The target is a bacterial protein with an ArsR-type helix-turn-helix domain, a fold commonly used to bind DNA. The site considered here spans a pair of strands, the turn between them and the neighboring loops and helices. The binder is a nanobody, numbered sequentially along its chain rather than by an antibody convention. All structures are models, and every verdict on binding is a prediction drawn from the modeled interface, not a measurement.

Target sequence: MAERPDDTDLLFKALADPSRRKLLDVLHAHDGRTLNDLCEHLDMTRQGVTQHLHVLEAANLVVTMWRGREKLHFLNPVPLQEIYERWIAKFEKPRLKALGDLKRRLEKAHD

Starting nanobody: QVQLQESGGGLVQPGGSLRLSCAASGSIYSGDIVGWYRQAPGKQREPVAISFSSGVLRYAEPVKGRFTISRDNAQNKVYLQMNSLKPEDTAVYYCWLKRRGDRALSWGQGTQVTVSS

Modelled complex:
């Protein structure tokens, strides 16, 4: 039995801040970058970006990897895909199925 | 504590192909992040490929279009298909896994890839 916070709650909390949503857009555009690189694209202090990255990491939206002594930050979109499947796909399944069938027909036409 | 073991390395000519395999001692879950690092002689270890899921993949710029990461969670395996190999791809390649909630990565022992005429 885990006593950790609900991952869904952490995710929604992480998304509820406009600065963090902007940071996610920057991470999408500039994947695998250091803190200094990310800061070049933001109108925030370095300390502010660091705090936001910690929140995004706790929500599993950011994963860090080391290249030598450099810490690289990667956007992990999987938690967002999980929200999409739980909430949006349930509601929109008929439209999504129709689009998927069209995609398959188009891919077969190119074969 | 997942143990990882790489295989499939070796000596290959420029332009050749190799397929690396990584066997996990336990289950690989769909939420696990897996990937490959490499370390060339005298250089720092660097990321090569990341699989956030079977469909969400990332590659370092020098290997884009040439390398493909894949995973078979049912068989507890991770793969790296390496095509159009160049001498600068010469390195020890390490498989890794990050489980949600863990602070540290699990690492393999590495497999040597040498690209030389």
């Amino acid at each position: 039995m885990a006593e950790r916070p609900d991952d869904t709650d952490l995710l929604f909390k992480a998304l509820a801040d406009p600065s963090r949503r902007k940071l996610l857009d920057v991470l999408h555009a500039h994947d695998g970058r250091t803190l200094n690189d990310l800061c070049e694209h933001l109108d925030m202090t370095r300390q502010g970006v660091t705090q936001h990255l910690h929140v995004l990491e706790a929500a599993n939206l950011v994963v860090t990897m080391w290249r030598g002594r450099e810490k690289l930050h990667f956007l992990n979109p999987v938690p967002l895909q999980e929200i999409y499947e739980r909430w949006i796909a349930k509601f929109e399944k008929p439209r999504l199925k129709a689009l998927g069938d069209l995609k398959r027909r188009l891919e077969k036409a190119h074969d | 504590q997942v143990q990882l073991q790489e295989s499939g390395g070796g000596l290959v000519q420029p332009g050749g192909s190799l397929r690396l395999s990584c066997a996990a001692s336990g289950s690989i879950y769909s939420g696990d992040i897996v990937g490959w690092y490499r370390q060339a002689p005298g250089k720092q270890r660097e990321p090569v490929a990341i699989s956030f899921s079977s469909g969400v993949l990332r590659y370092a710029e020098p290997v884009k279009g040439r390398f493909t990461i894949s995973r078979d969670n049912a068989q507890n395996k991770v793969y790296l298909q390496m095509n159009s190999l160049k001498p600068e791809d010469t390195a020890v390649y390490y498989c890794w896994l990050k489980r949600r909630g863990d602070r540290a990565l699990s690492w393999g022992q590495g497999t040597q890839v040498t690209v030389s005429s």

The starting design, which serves as the first lead, sets its framework against the target's stretch from Met65 to Gly68. Its CDR1 and CDR2 loops lie over target Val63, Phe74, Asn76 and Pro77, while CDR3 reaches acidic residues nearby. All changes are made in the nanobody.

The first mutant combines Arg58 to Ser in CDR2 with Gly101 to Glu in CDR3, and computed binding goes down. Arg58 forms a salt bridge with target Asp31, which serine cannot reproduce, while Gly101 only grazes target Arg4. The mutant has no reliable modeled pose, and the two changes cannot be judged separately.

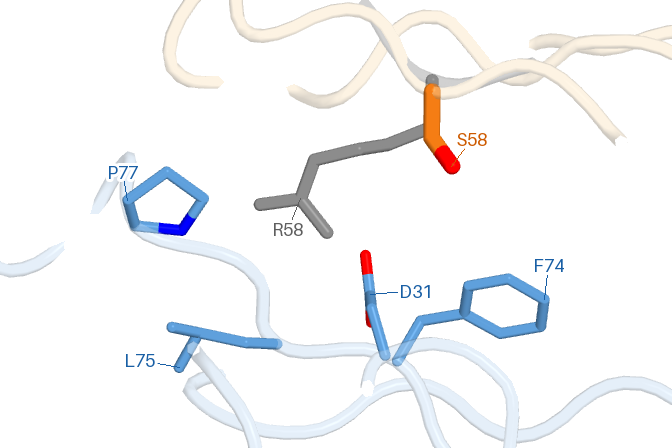
Arg58 to Ser, overlaid on the lead's pose near target Asp31 and Phe74, with the old side chain in gray, the new one in orange and target residues in blue. The close-ups each come from a single predicted structure, whose polar contacts are dashed; the text counts only contacts that most of the models share.

Changing Ile33 to Lys in CDR1 gives a much poorer predicted binder. The isoleucine rests against target Val63, one hydrocarbon against another. No dependable pose emerges with lysine, but a charged group would probably be costly to bury against this nonpolar partner.

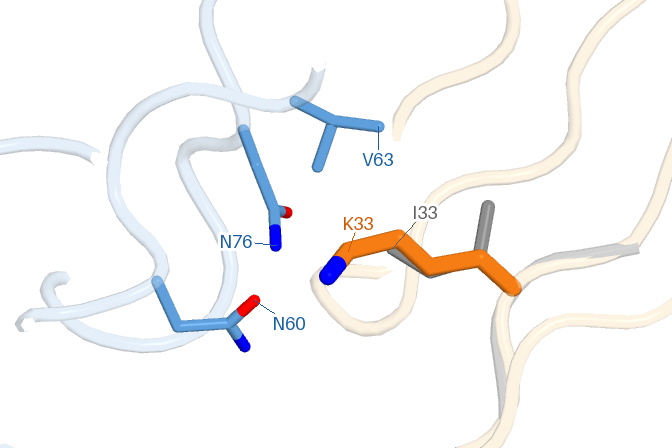
Ile33 to Lys, overlaid on the lead's pose beside target Asn60, Val63 and Asn76.

Lys98 to Tyr, in CDR3, is strongly disfavored by the calculation. The lysine makes only glancing contact with target Val63, and the mutant cannot be placed with confidence. So light a contact does not explain so large a loss.

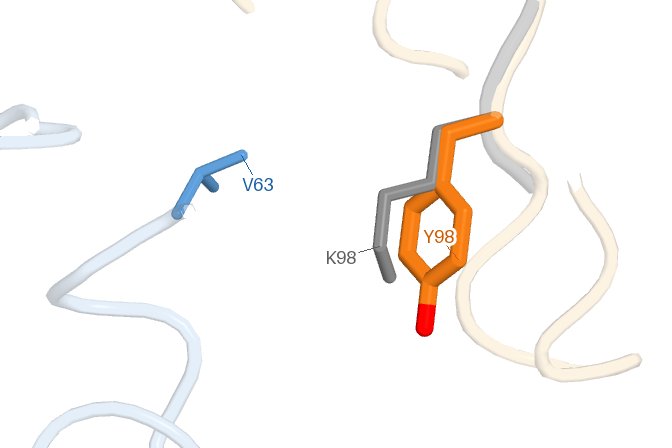
Lys98 to Tyr, overlaid on the lead's pose near target Val63.

With Trp96 to Glu, also in CDR3, computed binding goes down. The indole ring lies against target Met65, whose flexible, sulfur-containing side chain pairs well with aromatic faces. Glutamate offers less surface and a charge that methionine cannot satisfy, a plausible cause, although the mutant's pose is uncertain.

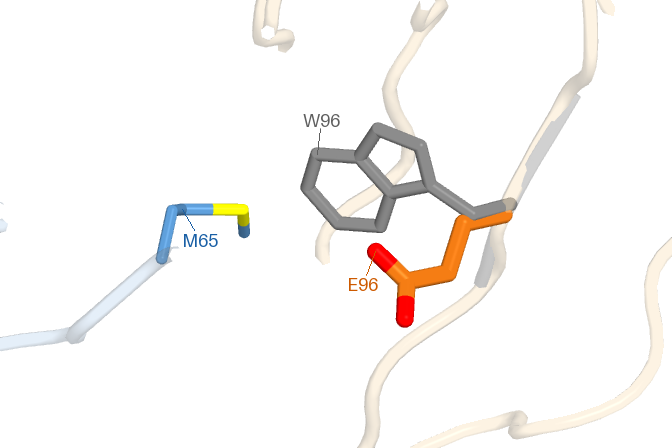
Trp96 to Glu, overlaid on the lead's pose at target Met65.

Phe52 to Leu in CDR2 makes a far poorer predicted binder. The phenyl ring contacts target Val63 and Asn76, whereas the leucine mutant finds no convincing placement. Since both residues are nonpolar, the size or flatness of the ring seems to matter.

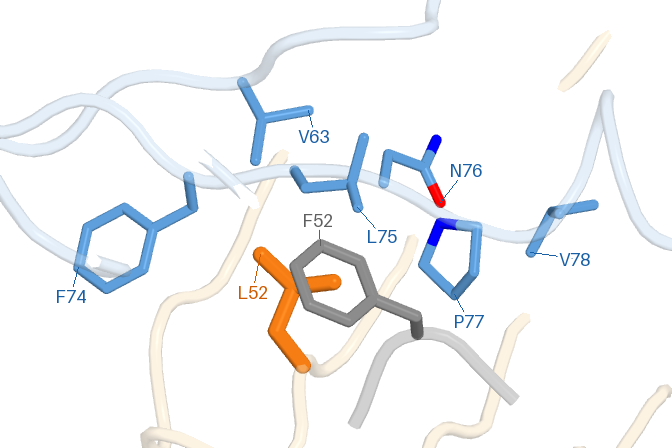
Phe52 to Leu, with target Val63 and the stretch from Phe74 to Val78.

Computed binding drops sharply for Arg58 to Asp. The change removes the salt bridge with target Asp31 and would put a like charge in the same neighborhood. Repulsion is a reasonable inference, though there is no trustworthy pose in which to check it.

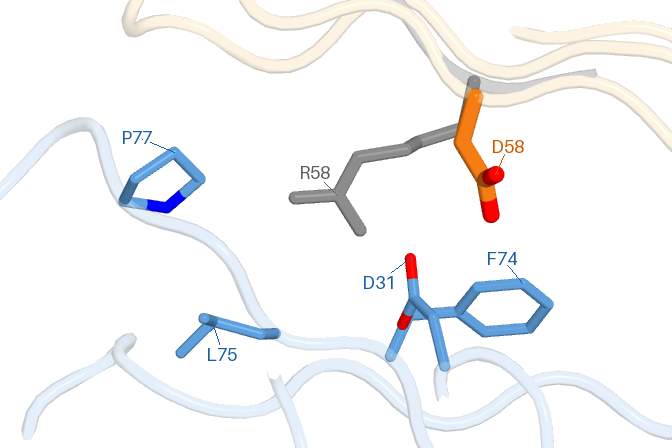
Arg58 to Asp, overlaid on the lead's pose near target Asp31, Phe74, Leu75 and Pro77.

For Lys98 to Ile, the result is a much poorer predicted binder, without a well-defined pose. Isoleucine might seem a natural partner for target Val63, which the lysine merely brushes. Yet aromatic and branched replacements both fare badly, so lysine's charge or flexibility may serve a purpose that the contacts do not reveal.

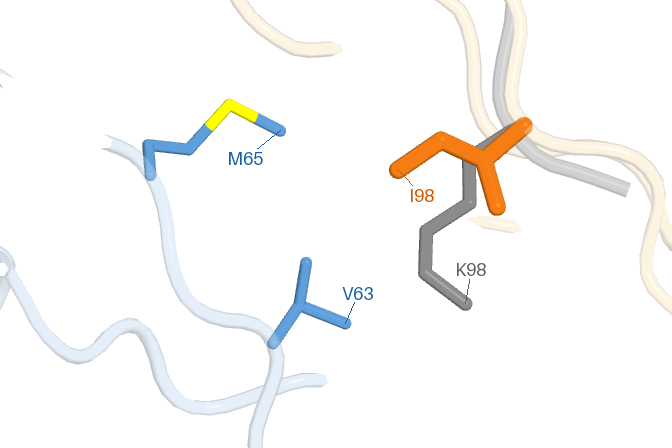
Lys98 to Ile, overlaid on the lead's pose near target Val63 and Met65.

The next mutant pairs Ser54 to Pro in CDR2 with Asp102 to Arg in CDR3. It is favored by the calculation and becomes the current lead. Neither position holds a persistent contact with the target before or after, so the contacts leave the gain unexplained. Proline could stiffen its loop, and arginine could suit the site's acidic residues from a distance, but neither change is tested alone.

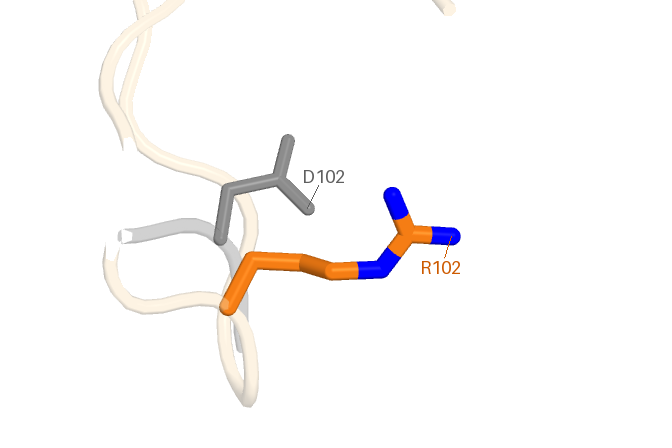
Asp102 to Arg, with no target residue near enough to be drawn.

When Arg100 to Asn and Gly101 to Asn are made together in CDR3, computed binding goes down. Position 100 trades a salt bridge with target Glu82 for a hydrogen bond to target Asn60. Position 101 goes from grazing target Arg4 to hydrogen bonding with target Asp7, and binder Ile50 gains contact with target Met65. These additions may not repay the lost charge pair, though the loss of glycine's flexibility could also contribute.

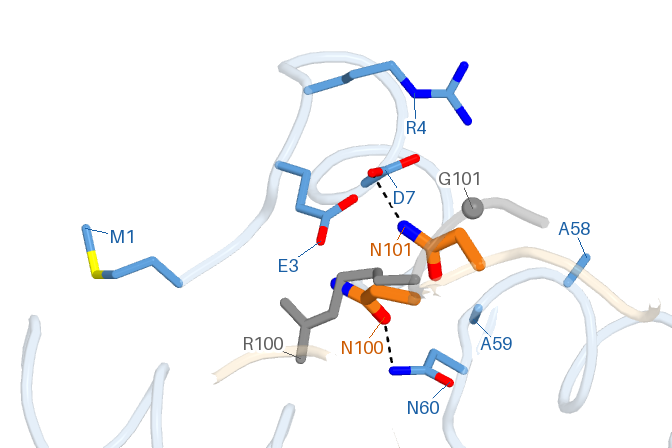
Arg100 to Asn and Gly101 to Asn, with target residues including Arg4, Asp7 and Asn60.

With Ile50 to Trp in CDR2, computed binding goes up, and this mutant becomes the current lead, keeping Pro54 and Arg102. Isoleucine contacts target Phe74, while the broader indole spans both Phe74 and Met65. Around it, binder Ile33 settles against target Val63, and binder Phe52 adds target Leu75 and Pro77. Fuller coverage of this nonpolar patch appears to outweigh what is lost: the contacts of binder Tyr37 with target Met65 and binder Glu46 with target Arg67, and the salt bridge from binder Arg58 to target Asp31.

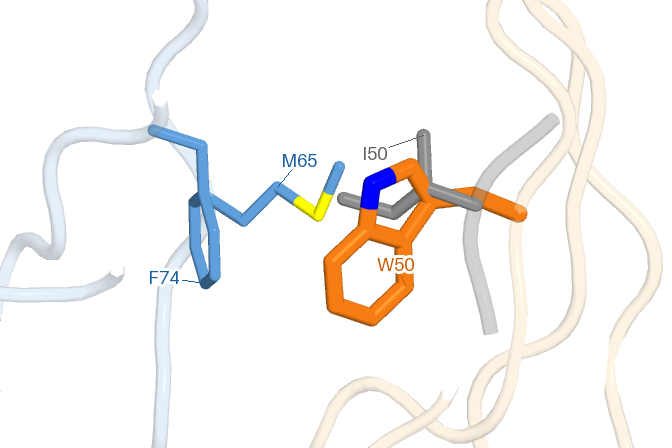
Ile50 to Trp, with target Met65 and Phe74.

Trp96 to Tyr together with Arg100 to Asn is heavily disfavored by the calculation. Tyrosine still lies against target Met65, though with a smaller ring. Asn100 gives up the salt bridge to target Glu82 and only skims target Asn60. Both mutants carrying Asn100 lose ground, which suggests that the charge pair matters, but each contains a second change.

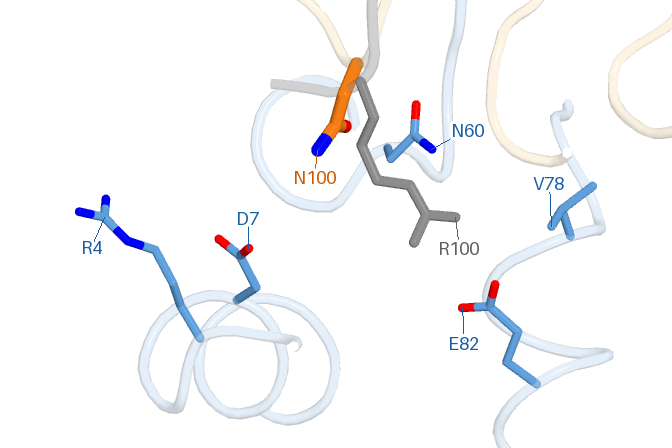
Arg100 to Asn, with target Arg4, Asp7, Asn60, Val78 and Glu82.

Ile33 to Val combined with Trp96 to Ser yields a far poorer predicted binder. Valine makes only light contact with target Val63 and Met65, and serine has no lasting contact where tryptophan covered Met65. Binder Tyr37 loses its hydrogen bond to the backbone of target Trp66, and binder Phe52 loses target Leu75, although binder Arg100 gains contact with target Asn60. Shrinking both side chains probably leaves the nonpolar surface underfilled.

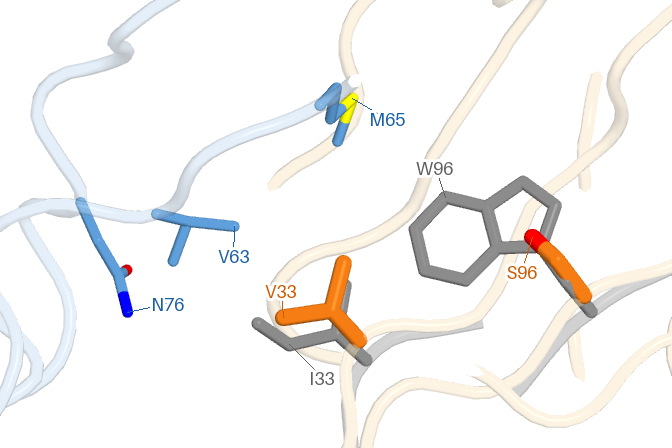
Ile33 to Val and Trp96 to Ser, with target Val63, Met65 and Asn76.

Computed binding falls steeply when Ile33 to Phe is joined by Val56 to Pro in CDR2. Phenylalanine reaches target Phe74 as well as Val63, while proline keeps valine's contact with target Pro77 but loses Val78. The whole pose shifts. Binder Trp50 leaves target Met65 and instead touches and hydrogen bonds to target Asp31, and binder Pro47 meets target Leu72. The backbone hydrogen bond between binder Arg45 and target Gly68 disappears. The larger ring may push the nanobody out of place, but the proline could share responsibility.

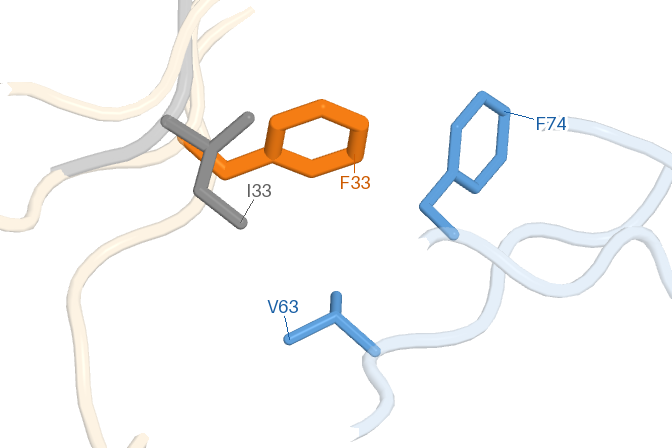
Ile33 to Phe beside target Val63 and Phe74, with the earlier binder overlaid on the new pose.

The mutant with Phe52 to Val and Ser53 to Ala is a much poorer predicted binder. In the current lead, Phe52 fits among target Val63, Leu75, Asn76 and Pro77, while Ser53 only brushes target Val78. No reliable pose results. Given the earlier leucine mutant, loss of the ring is the likelier cause, though the alanine may contribute.

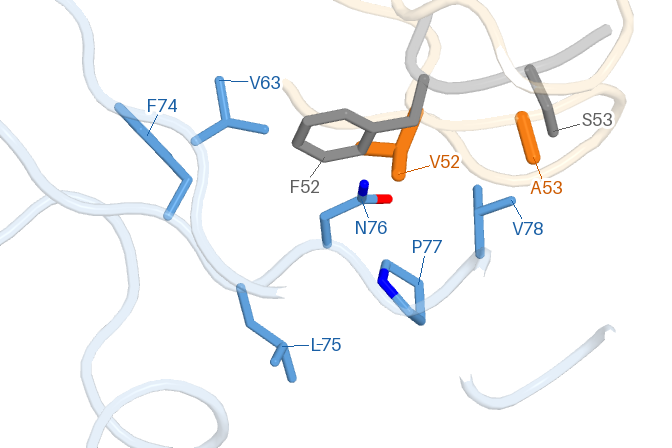
Phe52 to Val and Ser53 to Ala, with target Val63 and Phe74 through Val78.

On its own, Phe52 to Ile sends computed binding far down and leaves the pose uncertain. Isoleucine is strongly hydrophobic, but its branched chain presumably cannot match the ring's reach from target Val63 to Pro77. Leucine, valine and isoleucine all point to a need for shape as well as nonpolar character.

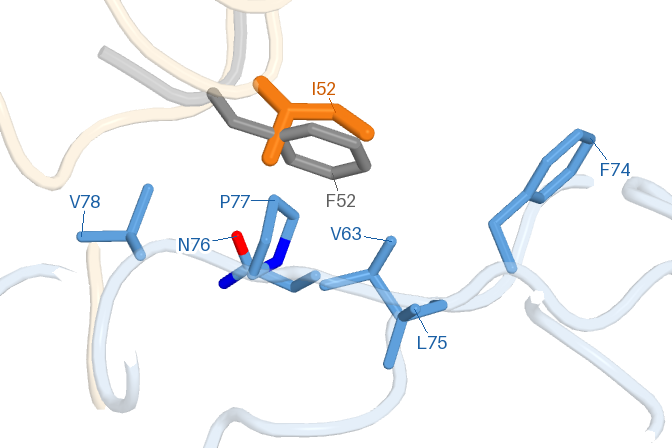
Phe52 to Ile, with target Val63, Phe74, Leu75, Asn76, Pro77 and Val78.

The calculation strongly disfavors Trp50 to Ile paired with Val56 to Pro. Isoleucine still reaches target Met65 and Phe74, with less surface, and proline again contacts target Pro77 without Val78. Binder Phe52 loses target Leu75, while the framework residues Tyr37, Glu46 and Pro47 gain target Met65, Arg67 and Leu72, respectively. Undoing the tryptophan change is expected to carry a cost, and the proline may add to it.

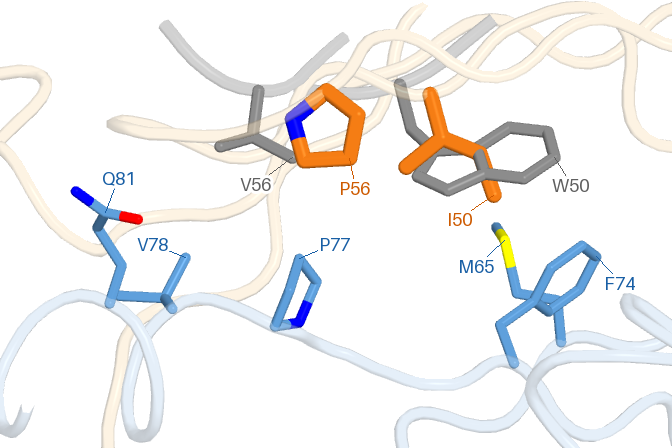
Trp50 to Ile and Val56 to Pro, with target Met65, Phe74, Pro77, Val78 and Gln81.

Val56 to Asp gives a poorer predicted binder. Valine sits against target Pro77 and Val78, whereas aspartate only grazes Pro77. The salt bridge between binder Arg58 and target Asp31 returns but does not rescue the mutant. Like the proline mutants, this one suggests that nonpolar contact with Val78 is worth keeping.

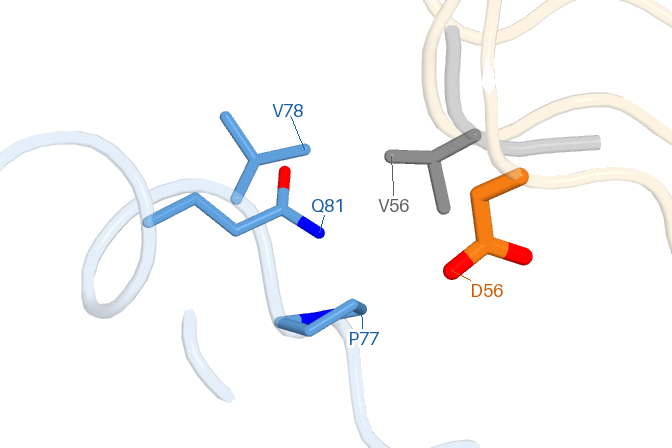
Val56 to Asp, with target Pro77, Val78 and Gln81.

The best design overall carries Ile50 to Trp, Ser54 to Pro and Asp102 to Arg. It is a far better predicted binder than the starting nanobody, although its modeled interface is only moderately confident.

Final nanobody: QVQLQESGGGLVQPGGSLRLSCAASGSIYSGDIVGWYRQAPGKQREPVAWSFSPGVLRYAEPVKGRFTISRDNAQNKVYLQMNSLKPEDTAVYYCWLKRRGRRALSWGQGTQVTVSS

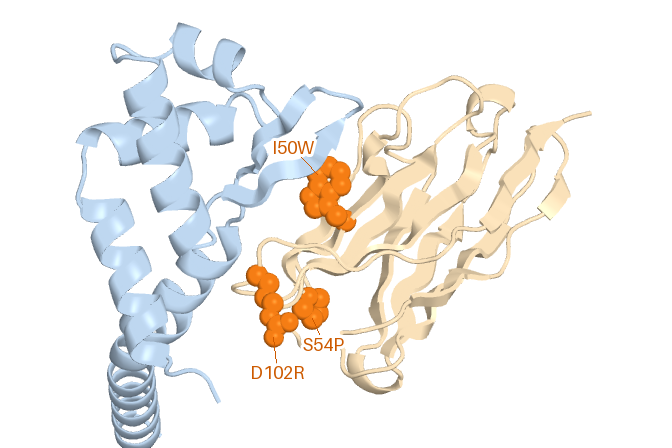
The final complex, with the target in pale blue, the binder in pale orange and the side chains that differ from the start as orange spheres.

Against this target, the predictions favor close-fitting, largely aromatic cover for a nonpolar patch. Binder Trp50 spans target Met65 and Phe74, binder Trp96 also covers Met65, and binder Phe52 fits among target Val63, Leu75, Asn76 and Pro77. Branched aliphatic side chains suit the remaining spaces, with Ile33 against target Val63 and Val56 against target Pro77 and Val78.

Polar contacts frame this patch in the final model. Binder Tyr37 and Arg45 hydrogen bond to the backbone of target Trp66 and Gly68, and binder Arg100 and Arg103 form salt bridges with target Glu82 and Glu57, respectively. Of these binder positions, only 100 is varied, and never alone. The predictions also favor keeping Lys98 and the pair Pro54 and Arg102, for reasons the contacts do not show.

The calculations argue against putting charges on the nonpolar patch, as with Lys33, Asp56 or Glu96, against an acid at position 58, and against smaller aliphatic replacements for Phe52. The salt bridge to target Asp31 appears dispensable, and added hydrogen bonds do not by themselves raise predicted binding.